User: The target is a DUF411 domain-containing protein from a Gemmatimonadales bacterium. What site does it offer this 84-residue minibinder?

Target: MSETGMIQRRGFVVRIAGLVAVGVTGGRLWAQLPGGTSPTPITVYKSSTCDCCTKWVDHIRANGFSPVVHDQEEMDALKDEMGVPPDVRSCHTAIVDKYLIEGHVPASDIRRLLADRPKTLGLAVPGMPPLTPGMAPAGVKPKDFEVISFQPDGSTKVFARH

Starting binder: DFEKELEEFLEYSYKVSPIAANLFWKFYLTGDRKIFNKFKKYVRKFSKEELEELVKLLLRVIKEGKSLYKFQNPEEAVYEVLYA

Folding the sequences together gives this model.
């Protein structure tokens, strides 16, 4: 009875029981144990005119996420409501699973967050560093920024260095 | 197991309102009733089944050693979810 909600607890990789897998069938192509390729829903709030936010959305879509985008007229009010500390704020705010994602956080760091599941409020790239995903020119690997984790009290620590 | 039930509730609440899921997570991290009151504003978007799961989870959070949460009366918190 719990087979539909039976997602990976720790180390669980079986989703479907008793299936003869055929690699070409669309509906059951993924009936075998998941390799972690199912798109992860992520909800993104941005101003309607934010081009770099749109490019970040393209980045995460290309890297295993399924974004739902909401245009938000009052981003500061939304960040206040969600408790995004002022010192970590950026142009856009997203929610994935239970976590806040603030700004141009690389998809790879979001995946590590979701794998490790730390007891933190979220991740941020404060401001808009020019060599982040969605800001960097085409063909330029993102570099020269930090991803930080933050707590409800506003305390931070480095999550990743790029 | 409590951690599994918490994750299942957060998954349900994300489908209804990602903001509410994050607020409940923040409440879980802090025990702050002001954050719970913000979360409560999203409760109208939950189905009756999801509200029932919230009630059960909240009672367990309070009873199972999360006594740092700022509810003096767990039944009061449940009542506020259902009737506020």
């Amino acid at each position: 009875m719990s087979e539909t909600g039976m997602i990976q607890r720790r180390g669980f990789v079986v989703r479907i029981a008793g299936l003869v897998a055929v690699g070409v069938t669309g509906g059951r192509l993924w009936a075998q144990l998941p390799g972690g390729t199912s798109p992860t829903p992520i909800t993104v709030y941005k101003s309607s005119t934010c081009d770099c936010c749109t490019k970040w959305v393209d980045h995460i879509r290309a890297n295993g996420f399924s974004p739902v985008v909401h245009d938000q007229e009052e981003m500061d009010a939304l960040k206040d409501e969600m408790g995004v500390p002022p010192d970590v704020r950026s142009c856009h705010t997203a929610i994935v699973d239970k976590y806040l994602i603030e700004g141009h956080v690389p998809a790879s760091d979001i995946r590590r967050l979701l794998a490790d599941r730390p007891k933190t409020l979220g991740l941020a790239v404060p401001g808009m560093p020019p060599l982040t995903p969605g800001m960097a020119p085409a063909g330029v690997k993102p570099k020269d920024f930090e991803v930080i984790s933050f707590q409800p009290d506003g305390s931070t620590k480095v999550f990743a260095r790029h | 197991d409590f951690e599994k039930e918490l994750e299942e509730f957060l998954e349900y609440s994300y489908k209804v309102s990602p903001i509410a899921a994050n607020l409940f997570w923040k409440f879980y991290l802090t025990g702050d009733r002001k954050i719970f009151n913000k979360f409560k504003k999203y409760v109208r978007k939950f189905s009756k089944e999801e509200l029932e799961e919230l009630v059960k989870l909240l009672l367990r959070v309070i009873k199972e050693g999360k006594s740092l949460y700022k509810f003096q009366n767990p039944e009061e918190a449940v009542y506020e979810v259902l009737y506020a």

Expert: The site combines target strand residues, including T43, I95, L100 and L121, with loops carrying K98, K119 and P152 and a helix bearing E81 and M82. Every structure and outcome here is computed, and none comes from an experiment.

User: Step 1 is K38F in binder helix 3, where the lysine only grazes target D80 and E81. What happens?

Expert: The ranking holds about level, so the starting design remains the current lead. The pose shifts and F38 rests against target E81, with no evident benefit.

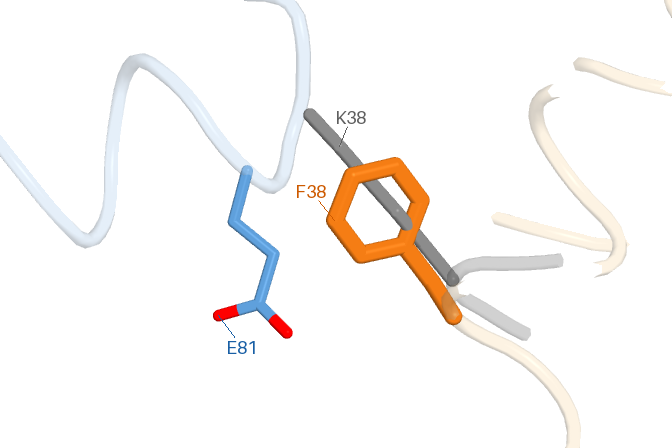
K38F beside target E81, with the old side chain gray, the new one orange and the target blue. In every panel, a dashed line is a polar contact in that particular model; the text follows the consensus of the predictions, so the two can differ.

User: Step 2 is L29Y in helix 2. The leucine sits against target K119, L121 and P152.

Expert: Predicted affinity falls sharply. No reliable pose emerges, so crowding by the larger ring is only a guess.

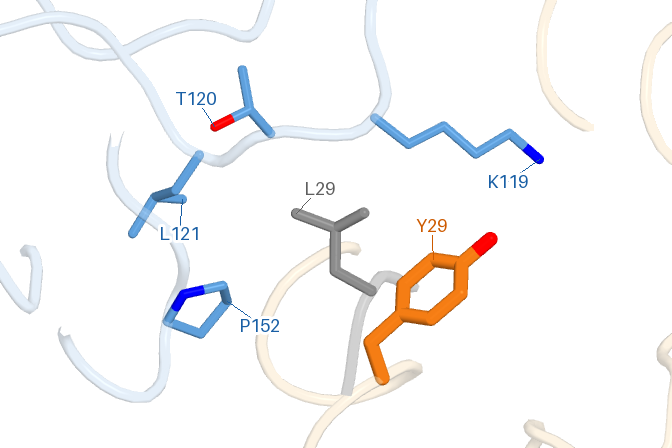
L29Y overlaid on the earlier pose, near target K119, L121 and P152.

User: Step 3 combines L29M and K38W at those same positions with Y42R, at a helix 3 position lacking steady target contact.

Expert: It ranks worse. M29 keeps the leucine's partners and adds target T120, while W38 touches target E81 and R42 forms a salt bridge to it. But the binder shifts, and its E3 and Y28 lose their bonds to target K119. Such losses may outweigh the gains.

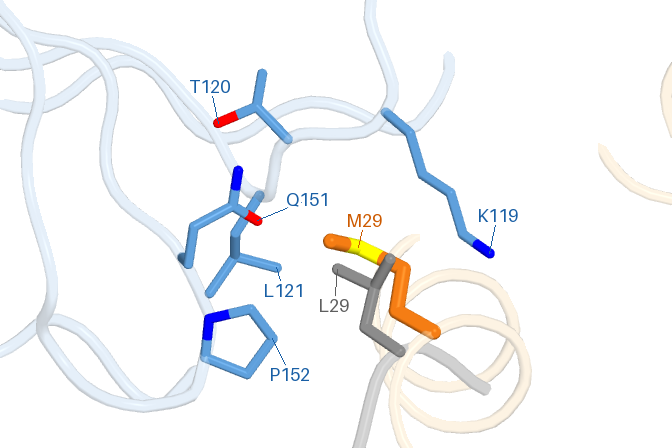
L29M among target K119, T120, L121 and P152.

User: Step 4 brings E7A, Y14E and W25I. What do the original residues do?

Expert: In helix 1, E7 forms salt bridges with target K98 and R117, and Y14 lies against target P41, I95, V96 and D97, hydrogen bonding to T43 and I95. In helix 2, W25 contacts target K98 and K119 and bonds to the T120 backbone. The variant comes out far behind in the prediction, with no dependable pose. Losing two aromatic rings and a charge partner together probably removes too much.

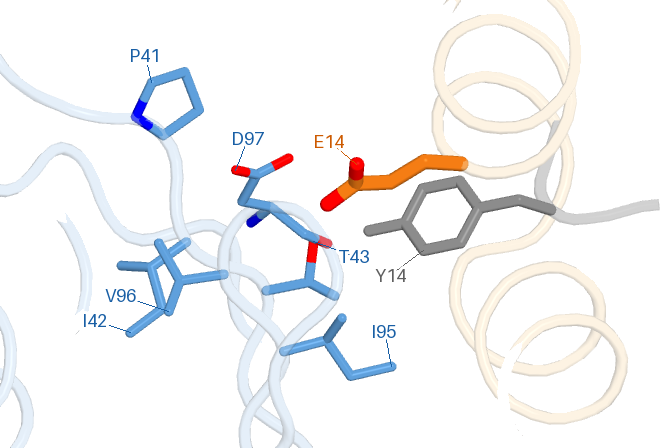
Y14E near target P41, T43, I95 and D97.

User: Step 5 is Y12F, at a helix 1 position with no steady target contact.

Expert: This ranks better and becomes the current lead. F12 has no steady contact either. Elsewhere, binder W25 gains target Y99, and binder E3 loses its salt bridge to target K119. These changes do not clearly explain the gain.

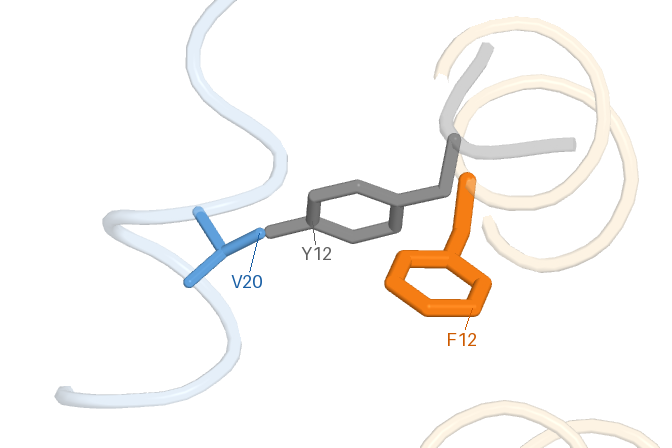
Y12F with target V20.

User: Step 6 is I35T in helix 3, also without a regular target partner.

Expert: The prediction hardly moves, and the replacement is not kept. T35 stays out of contact, though binder K38 gains a hydrogen bond to the target E81 backbone.

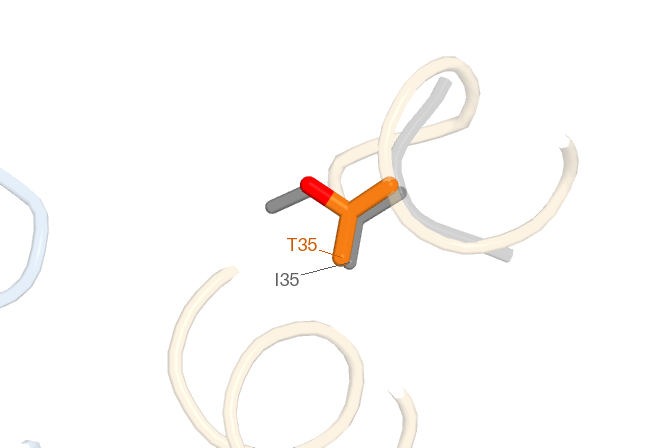
I35T, with no target residue close enough to draw.

User: Step 7 tries L29Y on the current lead, where the leucine touches target K119, T120, L121 and P152.

Expert: The modelled interaction gets much weaker. Y29 keeps those partners and adds hydrogen bonds to target Q151 and the K119 backbone. However, binder W25, K26 and Y28 lose contacts with target Y99, P152 and K119, respectively. The bulkier ring seems to gain its bonds at its neighbors' expense.

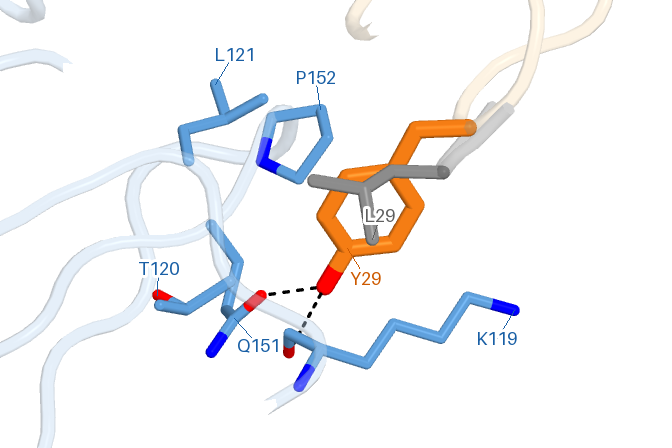
L29Y beside target K119, L121, Q151 and P152.

User: Step 8 is W25Y. The tryptophan now lies against target K98, Y99, K119 and L121 and bonds to the T120 backbone.

Expert: That is predicted to destabilize the complex. Y25 preserves the hydrogen bond, but the pose shifts and its packing moves from target K119 to T120. The broader tryptophan ring may cover this patch better.

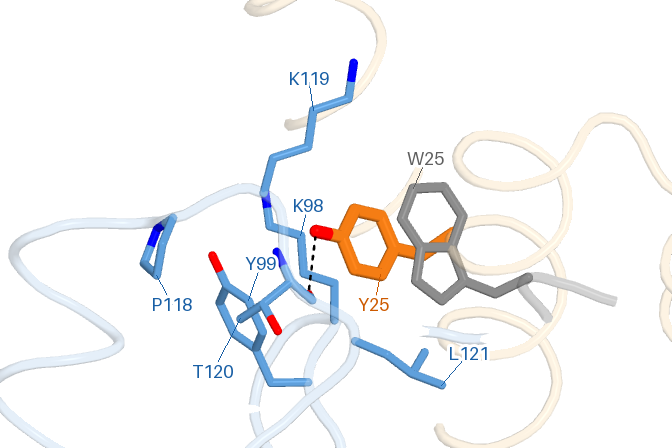
W25Y among target K98, Y99, K119 and T120.

User: Step 9 combines E7A, K15Q and A21L. Binder E7 pairs with target K98 and R117, binder K15 has no steady partner, and binder A21 just brushes target D97.

Expert: It ranks far worse and yields no trustworthy pose. Lost salt bridges or added bulk near target D97 could be responsible, but the effects cannot be separated.

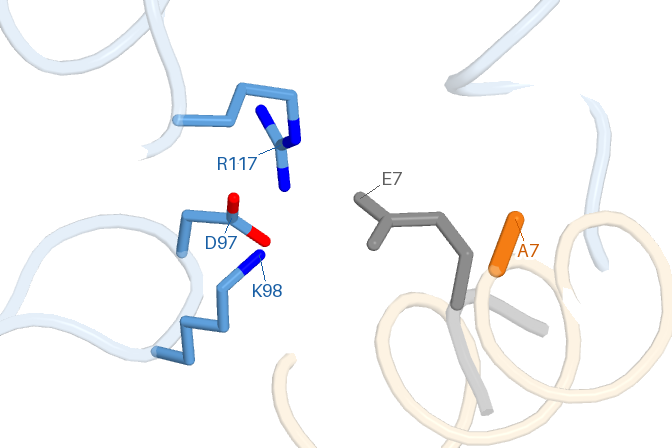
E7A overlaid on the earlier pose, near target D97, K98 and R117.

User: Step 10 makes N22L, L29A and E53I. N22, in helix 2, touches target I95 and L100 and bonds to the K98 backbone. Binder L29 covers the patch around target L121, and E53, in helix 4, has no steady contact.

Expert: Predicted affinity falls steeply, and the binder cannot be placed with confidence. Alanine may be too small to cover the leucine's patch, though no single replacement can be blamed.

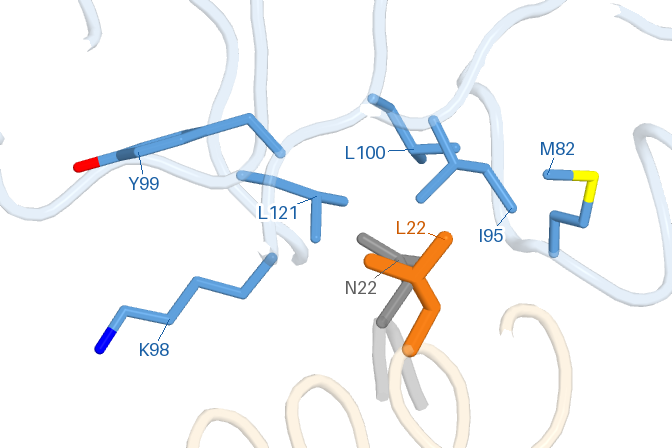
N22L near target M82, I95, K98 and L100.

User: Step 11 is E11T in helix 1, where the glutamate makes no lasting target contact.

Expert: It ranks about the same and is not carried forward. T11 finds no partner either, although the pose shifts and binder I19 reaches target M82.

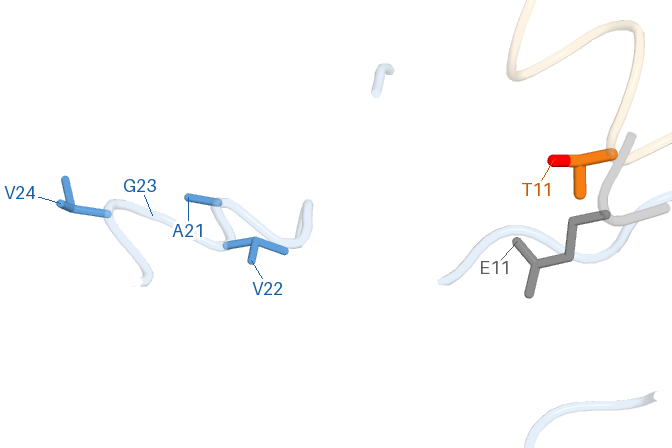
E11T with target A21, V22, G23 and V24.

User: Step 12 is P18E. This helix 2 proline rests on target T43 and I95.

Expert: The variant comes out far behind in the prediction. E18 hydrogen bonds to target T43, but the pose shifts, binder Y14 loses its bonds to that threonine, and binder I19 leaves target Y45. The longer, charged side chain appears to displace better interactions.

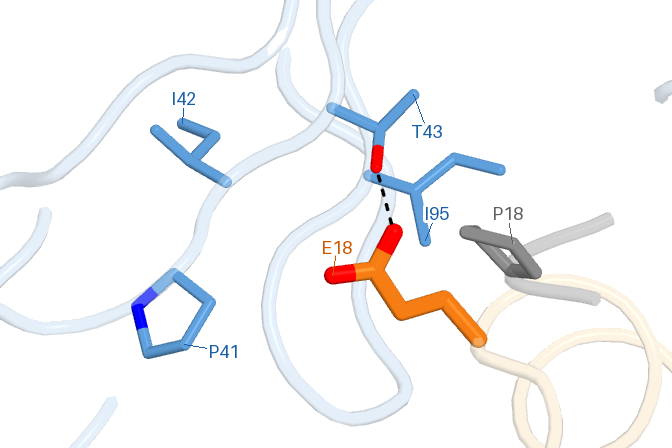
P18E beside target T43 and I95.

User: Step 13 joins E7K, N22Y and W25Y. All the old residues contact target K98 and the surface around it.

Expert: Predicted affinity is essentially unchanged, so the current lead stays. K7 loses the salt bridges, while Y25 keeps the bond to target T120. In a shifted pose, Y22 spreads over target M82, I95, L100 and L121, and binder K26 and K38 gain backbone hydrogen bonds to the target. Since W25Y alone ranks worse, something apparently compensates, possibly the wider packing at position 22.

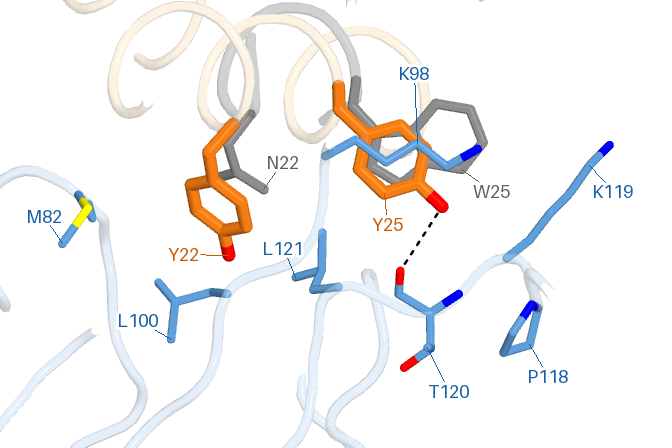
W25Y and N22Y near target M82, K98, L100 and T120.

User: Step 14 is E53L, at that helix 4 position without steady contact.

Expert: The modelled interaction gets weaker. L53 has no steady partner either, so the contacts offer no explanation.

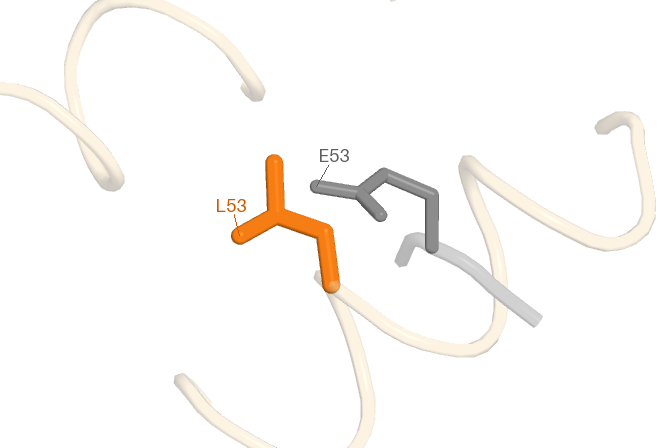
E53L, with no target residue close enough to draw.

User: Step 15 combines Y14W, P18V and L23I. Binder Y14 and P18 both engage target T43 and I95, while L23, in helix 2, skims target E81.

Expert: This is predicted to destabilize the complex greatly, and no reliable pose results. The surface around target T43 may demand a close fit, though none of these replacements is tested alone.

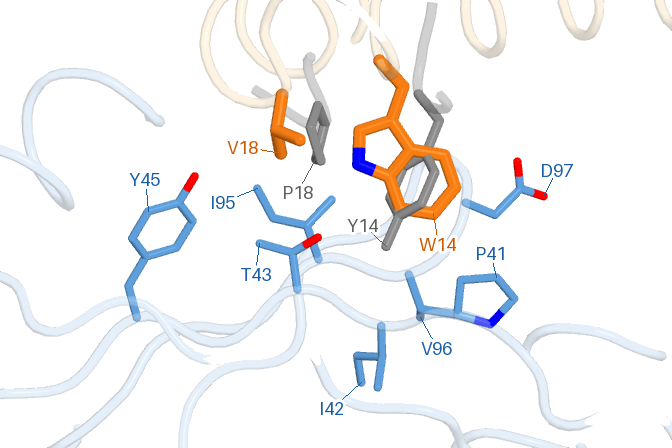
Y14W and P18V near target T43, Y45, I95 and D97.

User: Step 16 makes N22L, I35T and L59K. N22 touches target I95 and L100 and bonds to the K98 backbone. Binder I35 and L59, the latter in helix 4, lack steady contacts.

Expert: It comes out ahead in the prediction and becomes the current lead. L22 gives up the hydrogen bond but nestles against target M82, I95 and L100, while T35 and K59 make no steady contact. The pose shifts, binder I19 reaches target M82, and binder K38 bonds to the target E81 backbone.

Leucine plausibly suits this nonpolar patch, although its effect is not isolated. N22L also appears in step 10, which suggests that the loss there involves L29A or E53I.

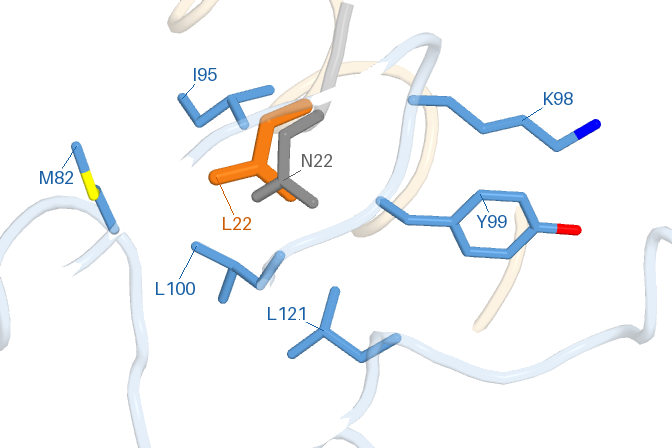
N22L against target M82, I95 and L100.

User: Which design is best overall?

Expert: The one carrying Y12F, N22L, I35T and L59K. It ranks far better than the start, and its interface is predicted with confidence.

Final binder: DFEKELEEFLEFSYKVSPIAALLFWKFYLTGDRKTFNKFKKYVRKFSKEELEELVKLLKRVIKEGKSLYKFQNPEEAVYEVLYA

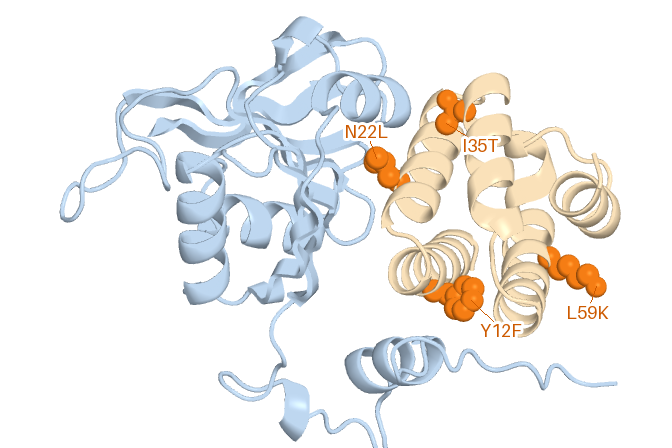
The whole final complex, with the target pale blue, the binder pale orange and side chains that differ from the start as orange spheres.

User: What does this target want from a binder?

Expert: The predictions favor an interface carried by binder helices 1 and 2. They favor tyrosine at 14 and compact proline at 18 against target T43 and I95, tryptophan at 25 across target K98 and K119, and leucine at 29 against target L121 and P152. A hydrophobic side chain at 22 appears to suit target M82, I95 and L100. Glutamate at 7 complements target K98 and R117, although one combination loses it at no net cost. Away from the interface, phenylalanine at 12 is favored for unclear reasons.

They disfavor tyrosine at 29, glutamate at 18, leucine at 53 and, on its own, tyrosine at 25. Above all, they argue against gaining a hydrogen bond at the cost of the contacts around it.